Tuning an antibody Fv against a UPF0235 protein

The target is UPF0235 protein UW35_C0005G0026, from the bacterial candidate phyla: MTRYTVTVKPKKSQSQVELIDRDHLIVSVKEPPVDGRANSGVIIALAKHFSISPNKINIVSGFTSRVKIVEIND

The starting binder is an antibody Fv: VH: QITLKESGPTLVKPTQTLTLTCTFSGFSKDITDVLDSWIRQPPGKALEWLASIDEFDNKNYNPSLKSRLTVTKDTSKNQVVLTMTNMDPVDTATYYCARMLGPELVYWGQGTLVTVSS VL: DIQMTQSPSSLSTSVGDRVTITCRASQDVRKELAWYQQKPGKAPKLLIYDATSLQSGVASRFSGSGSGTDFTFTISSLQPEDVATYFCQQYHEFPFTFGQGTKLEIK

Predicted structure:
Amino acid sequence: MTRYTVTVKPKKSQSQVELIDRDHLIVSVKEPPVDGRANSGVIIALAKHFSISPNKINIVSGFTSRVKIVEIND
Amino acid sequence: QITLKESGPTLVKPTQTLTLTCTFSGFSKDITDVLDSWIRQPPGKALEWLASIDEFDNKNYNPSLKSRLTVTKDTSKNQVVLTMTNMDPVDTATYYCARMLGPELVYWGQGTLVTVSS
Amino acid sequence: DIQMTQSPSSLSTSVGDRVTITCRASQDVRKELAWYQQKPGKAPKLLIYDATSLQSGVASRFSGSGSGTDFTFTISSLQPEDVATYFCQQYHEFPFTFGQGTKLEIK
């Protein structure tokens, strides 16, 4: 299990994941800037990036914040 | 319209396993960012969060009760199920289910009182 | 785990008075804090979300302020129908935790 700090960038043309530090990710999502409503998009983008099932990607902090803590159980 | 209904036994004996079902009605099939939770409230006391399950089946449990709790869902029946093992009289409480779609969109069931006694 | 400490535990005051209830988180919860009203035998009712935002359909005499660790809930002019227990809840991180509540009564 690995914890990442995730900074969300909403309203992008494509979903992207960029590692900017050992444990920090920038996740670009298409959803509007209302951060809480982007959680599904964040989980889907990370699942694609790590090639794992979405049920292994657990947001544990920052549910309505642009900065979230995510646990990945790979 | 939108309703959450808790169902299950209202009286259990010590050591028995409690199973509660929450049935959701009236929600759009297109909802996202779903977090479903079980919360209990002993008579005259504070609310205590028990468990949550999200739309991707990620599960989180209250650490003080984790060994006794299981939360599952059945999307075909619009149900979320809580199982709590080894019930004790101190577990007597009103048990609520709740659905969170965002910080402003929080729906509670009416609750069901579960009494644990000999 | 984040502990929520709420004060006072009970309060008795007059119709028309200003009511102030405080909630302190043991760790930073940013603005991910809700205020609830609960009447006997009823499920909690959401009044304030994200620390300061008034829920749709809730009277404007209710308000919330604060961020981080120190939060305040205010009723600007107490009405008879406001007799209830009020409590805060943090939803910043699991496990979600609740204040012990403030029982509000009218003299």

The site spans a helical stretch of the target, from Asp35 to Ile44, and the strands and loops from Pro54 to Val67. The antibody's heavy chain (HC) mainly covers the helical part and Pro54 to Asn58, while its light chain (LC) follows Val60 to Val67. Binder residues are always marked HC or LC, and numbering runs sequentially along each chain.

The structures and outcomes here are all computed predictions, not measured results. Each candidate is built on the best design so far, called the reference, and compared with it.

What do HC Phe56Leu and LC Tyr91Trp do together? The phenylalanine, in CDR-H2, rests against target Ser40, Ile43, Ile44 and Pro54, while the tyrosine, in CDR-L3, grazes Phe63 and Thr64. The candidate ranks far lower. No reliable complex emerges, so lost packing, added bulk or both could be responsible.

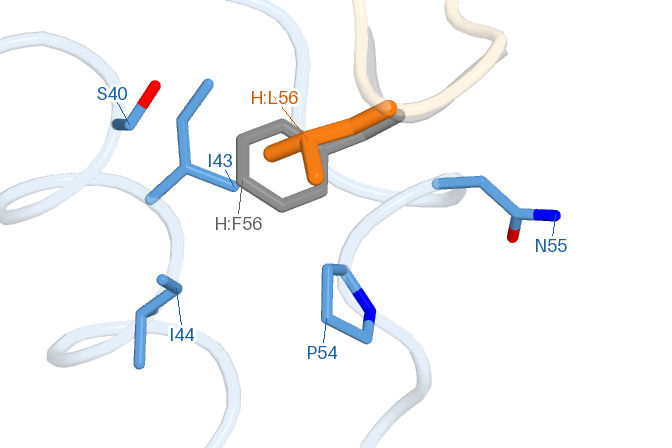
HC Phe56Leu beside target Ser40, Ile43, Ile44 and Pro54, with the old side chain gray, the new one orange and the target blue. Dashes in these pictures mark polar contacts in a single prediction; the text counts only contacts that most of the models share.

What about HC Phe56Tyr alone, on that same largely hydrophobic patch? It is strongly disfavored by the calculation, which cannot place the binder with confidence. Tyrosine adds only a hydroxyl, which may find neither room nor a partner here.

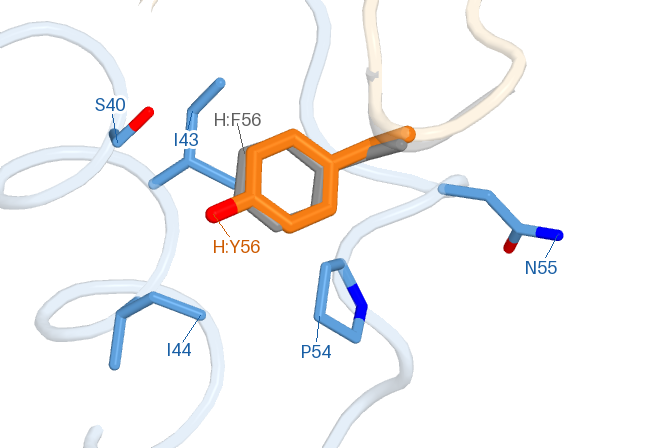
HC Phe56Tyr beside target Ser40, Ile43, Ile44 and Pro54.

How does LC Glu32His fare? This CDR-L1 glutamate lies against target Gly62 and Thr64, hydrogen bonding to the Phe63 and Thr64 backbone and the Thr64 side chain. The mutation ranks lower. Histidine only brushes Gly62, Thr64 and Ser65, probably because it cannot accept several hydrogen bonds at once as a carboxylate can.

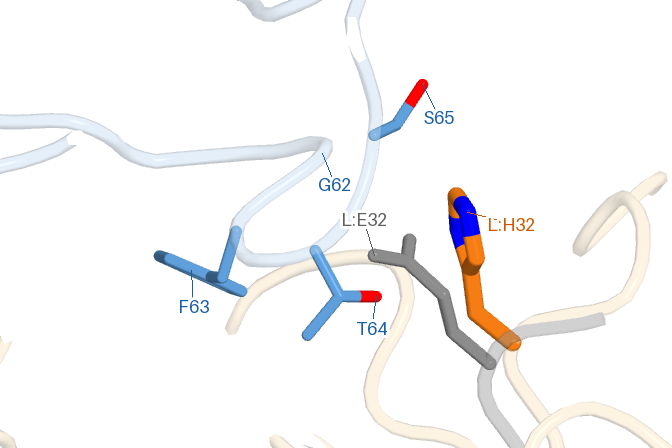
LC Glu32His at the target loop from Gly62 to Ser65.

What happens with HC Asn58Leu in CDR-H2? The asparagine hydrogen bonds to the backbone of target Pro54 and Ile57 and sits against target Asn55 and Asn58. This candidate ranks far lower, with no dependable binding arrangement. Leucine is similar in size but nonpolar, which suggests the amide's bonds matter.

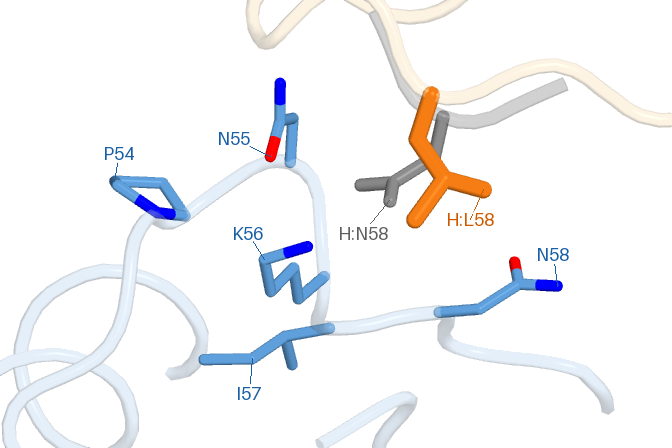
HC Asn58Leu beside target Pro54 to Asn58.

Do HC Leu105Val and LC Asp50Asn change the picture? The leucine, in CDR-H3, skims target Arg37, and the aspartate, in CDR-L2, skims Thr64. The pair ranks about the same and is not kept. Valine has no stable contact and asparagine only grazes Asp35 and Thr64, so little seems gained or lost.

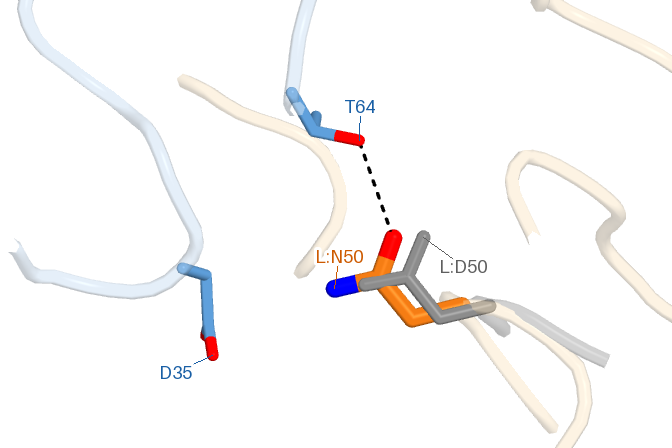
LC Asp50Asn with target Asp35 and Thr64.

How does HC Asn58His do where the asparagine bonds to the backbone of target Pro54 and Ile57? The calculation strongly disfavors it and finds no trustworthy complex. Taken with leucine, this suggests that the site needs the amide's particular shape as well as polarity.

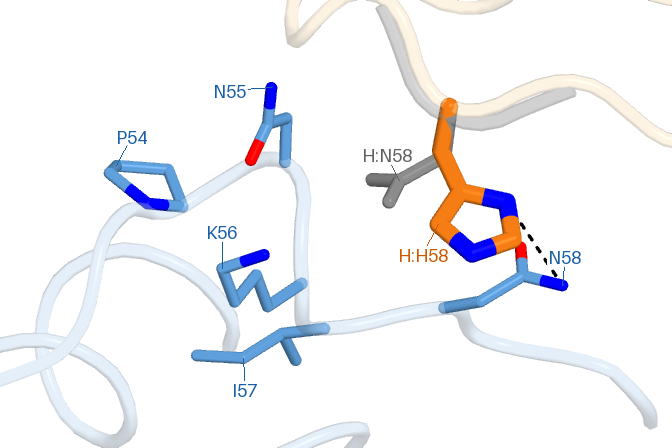
HC Asn58His beside target Pro54 to Asn58.

What is the effect of HC Asp33Glu? This CDR-H1 aspartate lies against target Arg37 and Asn39 and hydrogen bonds with the Asn39 backbone and both the backbone and side chain of Ser40. The candidate ranks lower. Glutamate touches and bonds to Asn39 alone, so its extra methylene may alter the fit against the helix.

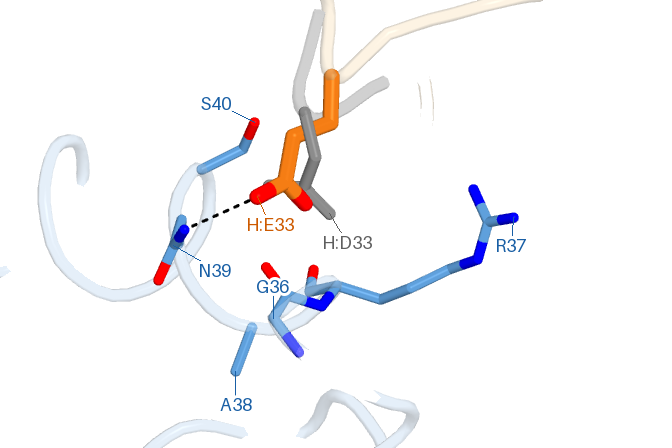
HC Asp33Glu beside target Gly36 to Ser40.

And LC Tyr91Ser, where the ring lightly touches target Phe63 and Thr64? It is disfavored. Serine keeps only a faint contact with Phe63. The ring may fill space that supports the neighboring loops.

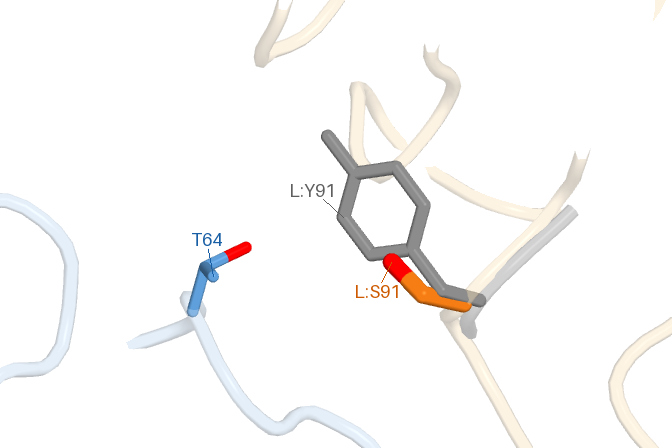
LC Tyr91Ser with target Thr64.

What comes of HC Pro103Gly, at a CDR-H3 proline that presses on target Thr64? It ranks higher and becomes the reference. Glycine hardly reaches Thr64, but LC Asp50 gains a hydrogen bond to that residue. Removing the ring may give the threonine room or let the binder loop relax.

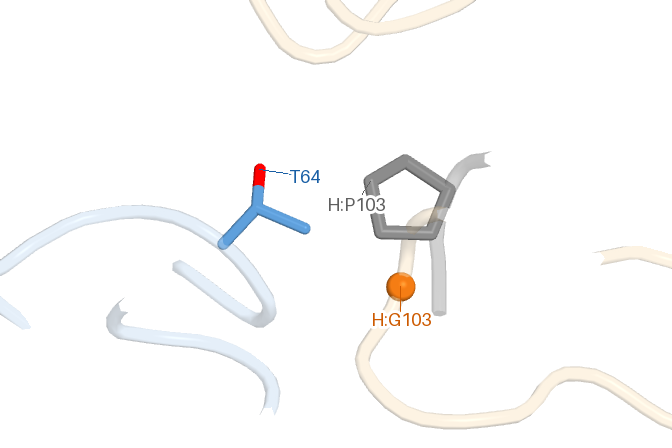
HC Pro103Gly with target Thr64.

Where does LC Glu93Leu land? This CDR-L3 glutamate rests on target Ser61. The mutation ranks lower. Leucine only skims Val60 and Ser61, and LC Glu32 loses the hydrogen bonds to Ser65 that it makes in the current reference, suggesting that the light chain shifts along the target loop.

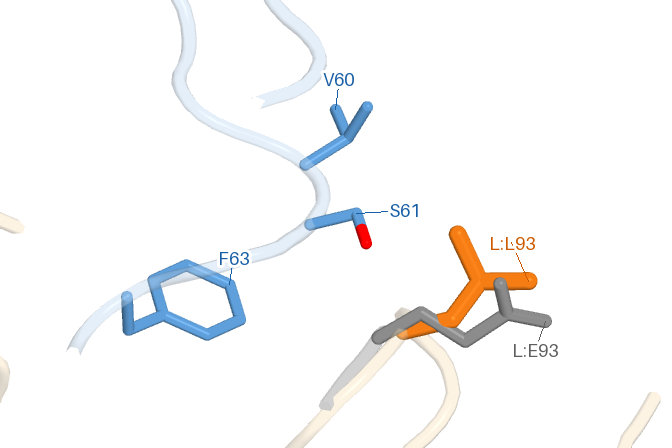
LC Glu93Leu with target Val60, Ser61 and Phe63.

What does LC Glu32Tyr bring? The glutamate now touches target Gly62 and bonds to the backbone from Phe63 to Ser65 and the hydroxyls of Thr64 and Ser65. The candidate ranks far lower. Tyrosine lies against Thr64 and Ser65 without any of those bonds. As with histidine, a ring seems a poor substitute for the carboxylate.

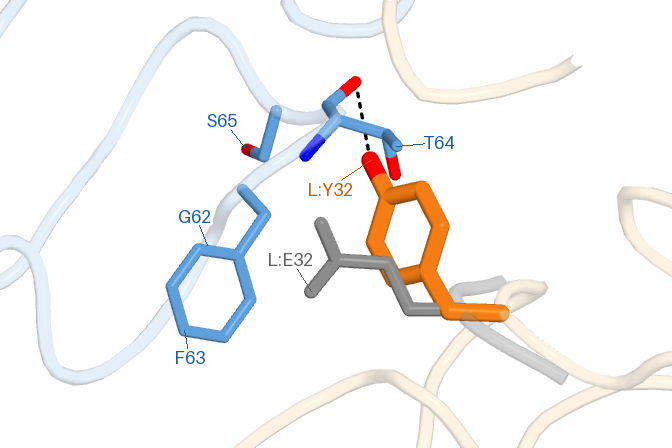
LC Glu32Tyr at the target loop from Gly62 to Ser65.

How do HC Gly103Pro and LC His92Tyr fare together? The glycine grazes target Thr64, while the CDR-L3 histidine bonds to Ser61 through side chain and backbone and pairs backbones with Gly62. The combination is disfavored. Tyrosine contacts both residues but keeps only the Gly62 bond, proline returns to Thr64, and LC Asp50 loses its bond there. Since proline undoes an earlier gain, tyrosine's own effect is unclear.

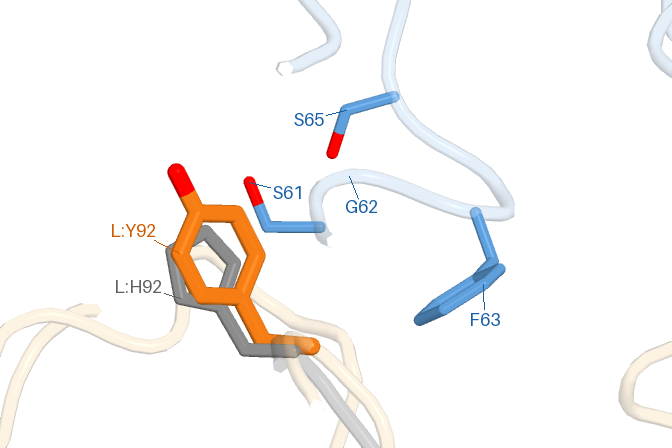
LC His92Tyr with target Ser61, Gly62, Phe63 and Ser65.

What of HC Gly103Thr with LC Tyr91Ala? Both old residues lightly touch target Thr64, and the tyrosine also brushes Phe63. The candidate ranks far lower. Threonine presses on Thr64, and alanine just reaches Phe63. LC Arg30 gains packing against Ser65, but LC Glu32 loses its bonds there and HC Asp33 no longer packs against Asn39. Crowding at one position and a cavity at the other could both contribute.

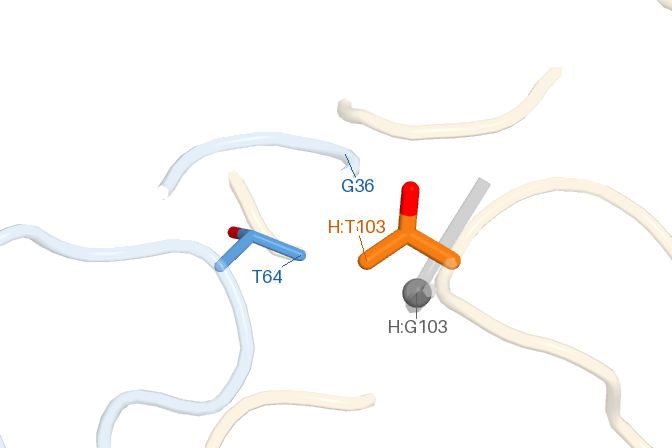
HC Gly103Thr with target Gly36 and Thr64.

What follows from LC Tyr91Phe with LC Phe94Tyr? The tyrosine grazes target Phe63 and Thr64, while the phenylalanine, also in CDR-L3, covers Val60 and Phe63 and pairs backbones with Val60. The calculation favors this candidate, and both mutations enter the reference. LC Tyr94 preserves the old contacts, while LC Phe91 and LC Asp50 now sit against Thr64. A closer fit there is a plausible cause, though neither mutation is tested alone.

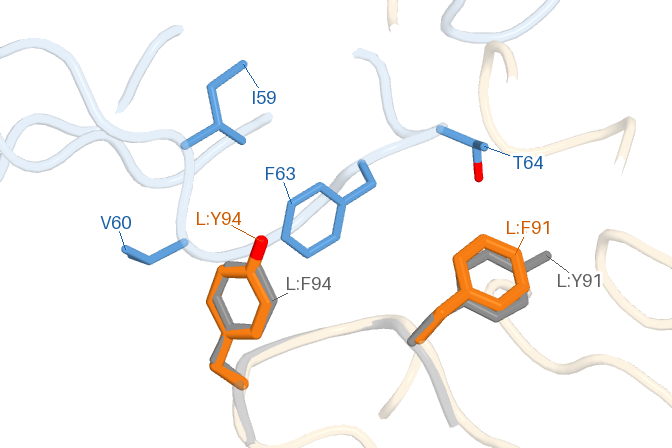
LC Tyr91Phe and LC Phe94Tyr with target Ile59, Val60, Phe63 and Thr64.

How does HC Leu105Glu fare, at a leucine that by now has no stable target contact? It ranks higher and is carried forward. Glutamate has no stable contact either, so the contacts do not explain the gain.

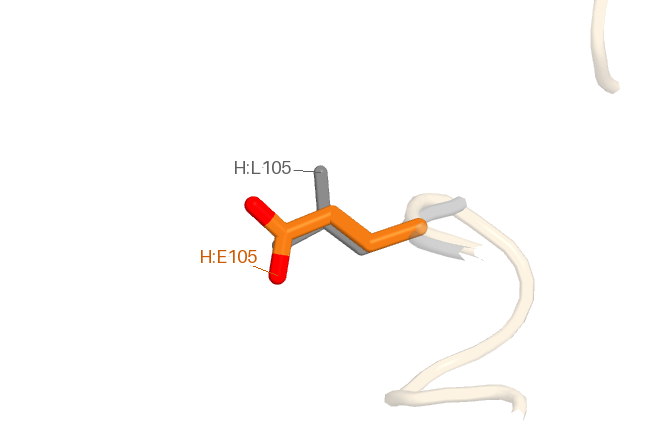
HC Leu105Glu, with no target residue close enough to draw.

What do HC Asp33Glu and LC Phe96Leu do on this background? The aspartate lies against target Gly36, Arg37 and Asn39, its backbone bonding to Ser40, and the CDR-L3 phenylalanine rests on Phe63. The pair ranks lower. Leucine scarcely reaches Phe63, while glutamate this time keeps the packing, extends it to Ser40 and bonds to Asn39 and Ser40. Lost aromatic contact may be the cost, but glutamate also ranks lower alone, so either could contribute.

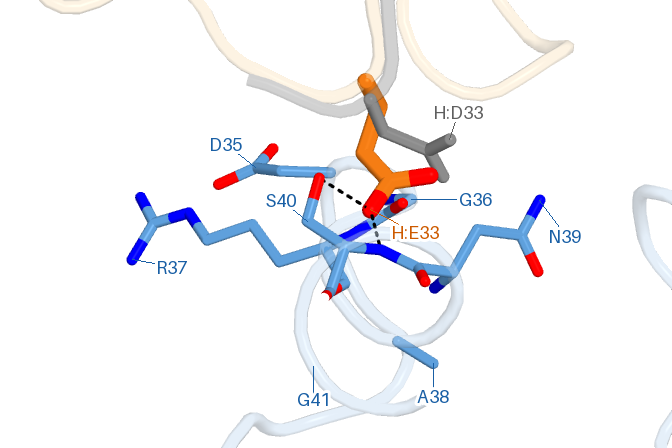
HC Asp33Glu beside target Asp35 to Gly41.

The best design carries HC Pro103Gly, HC Leu105Glu, LC Tyr91Phe and LC Phe94Tyr. It ranks far higher than the start, and its interface is predicted with confidence.

Its sequence is: VH: QITLKESGPTLVKPTQTLTLTCTFSGFSKDITDVLDSWIRQPPGKALEWLASIDEFDNKNYNPSLKSRLTVTKDTSKNQVVLTMTNMDPVDTATYYCARMLGGEEVYWGQGTLVTVSS VL: DIQMTQSPSSLSTSVGDRVTITCRASQDVRKELAWYQQKPGKAPKLLIYDATSLQSGVASRFSGSGSGTDFTFTISSLQPEDVATYFCQQFHEYPFTFGQGTKLEIK

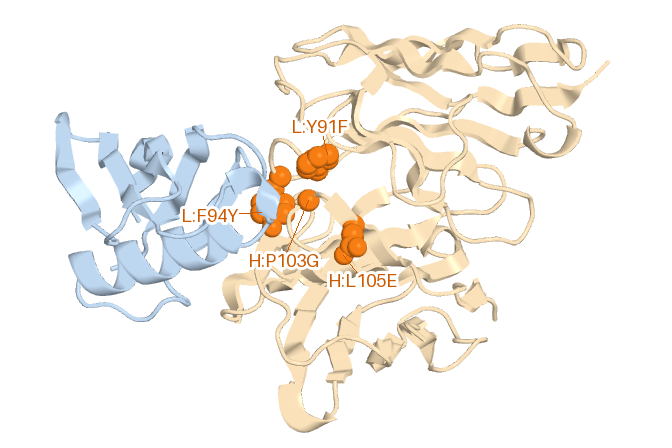
The final complex, with the target pale blue, the binder pale orange and the mutated side chains as orange spheres.

Against this target, the predictions favor polar groups matched to exposed backbone: an amide at HC Asn58 for target Pro54 and Ile57, a carboxylate at LC Glu32 for Phe63 to Ser65, and backbone pairing from LC His92 and LC Tyr94 to Gly62 and Val60. They prefer the shorter acid at HC Asp33 and glutamate over leucine at LC Glu93. Aromatic rings cover the hydrophobic spots, with HC Phe56 on target Ile43, Ile44 and Pro54, and LC Tyr94 and LC Phe96 on Phe63.

Around target Thr64, the favored arrangement combines a minimal HC Gly103, a ring at LC Phe91 and a hydrogen bond from LC Asp50. HC Glu105 is favored without steady contact. The changes to avoid, by these predictions, are adding a hydroxyl to HC Phe56, replacing the amide of HC Asn58, trading LC Glu32 for a ring and giving up the ring at LC position 91.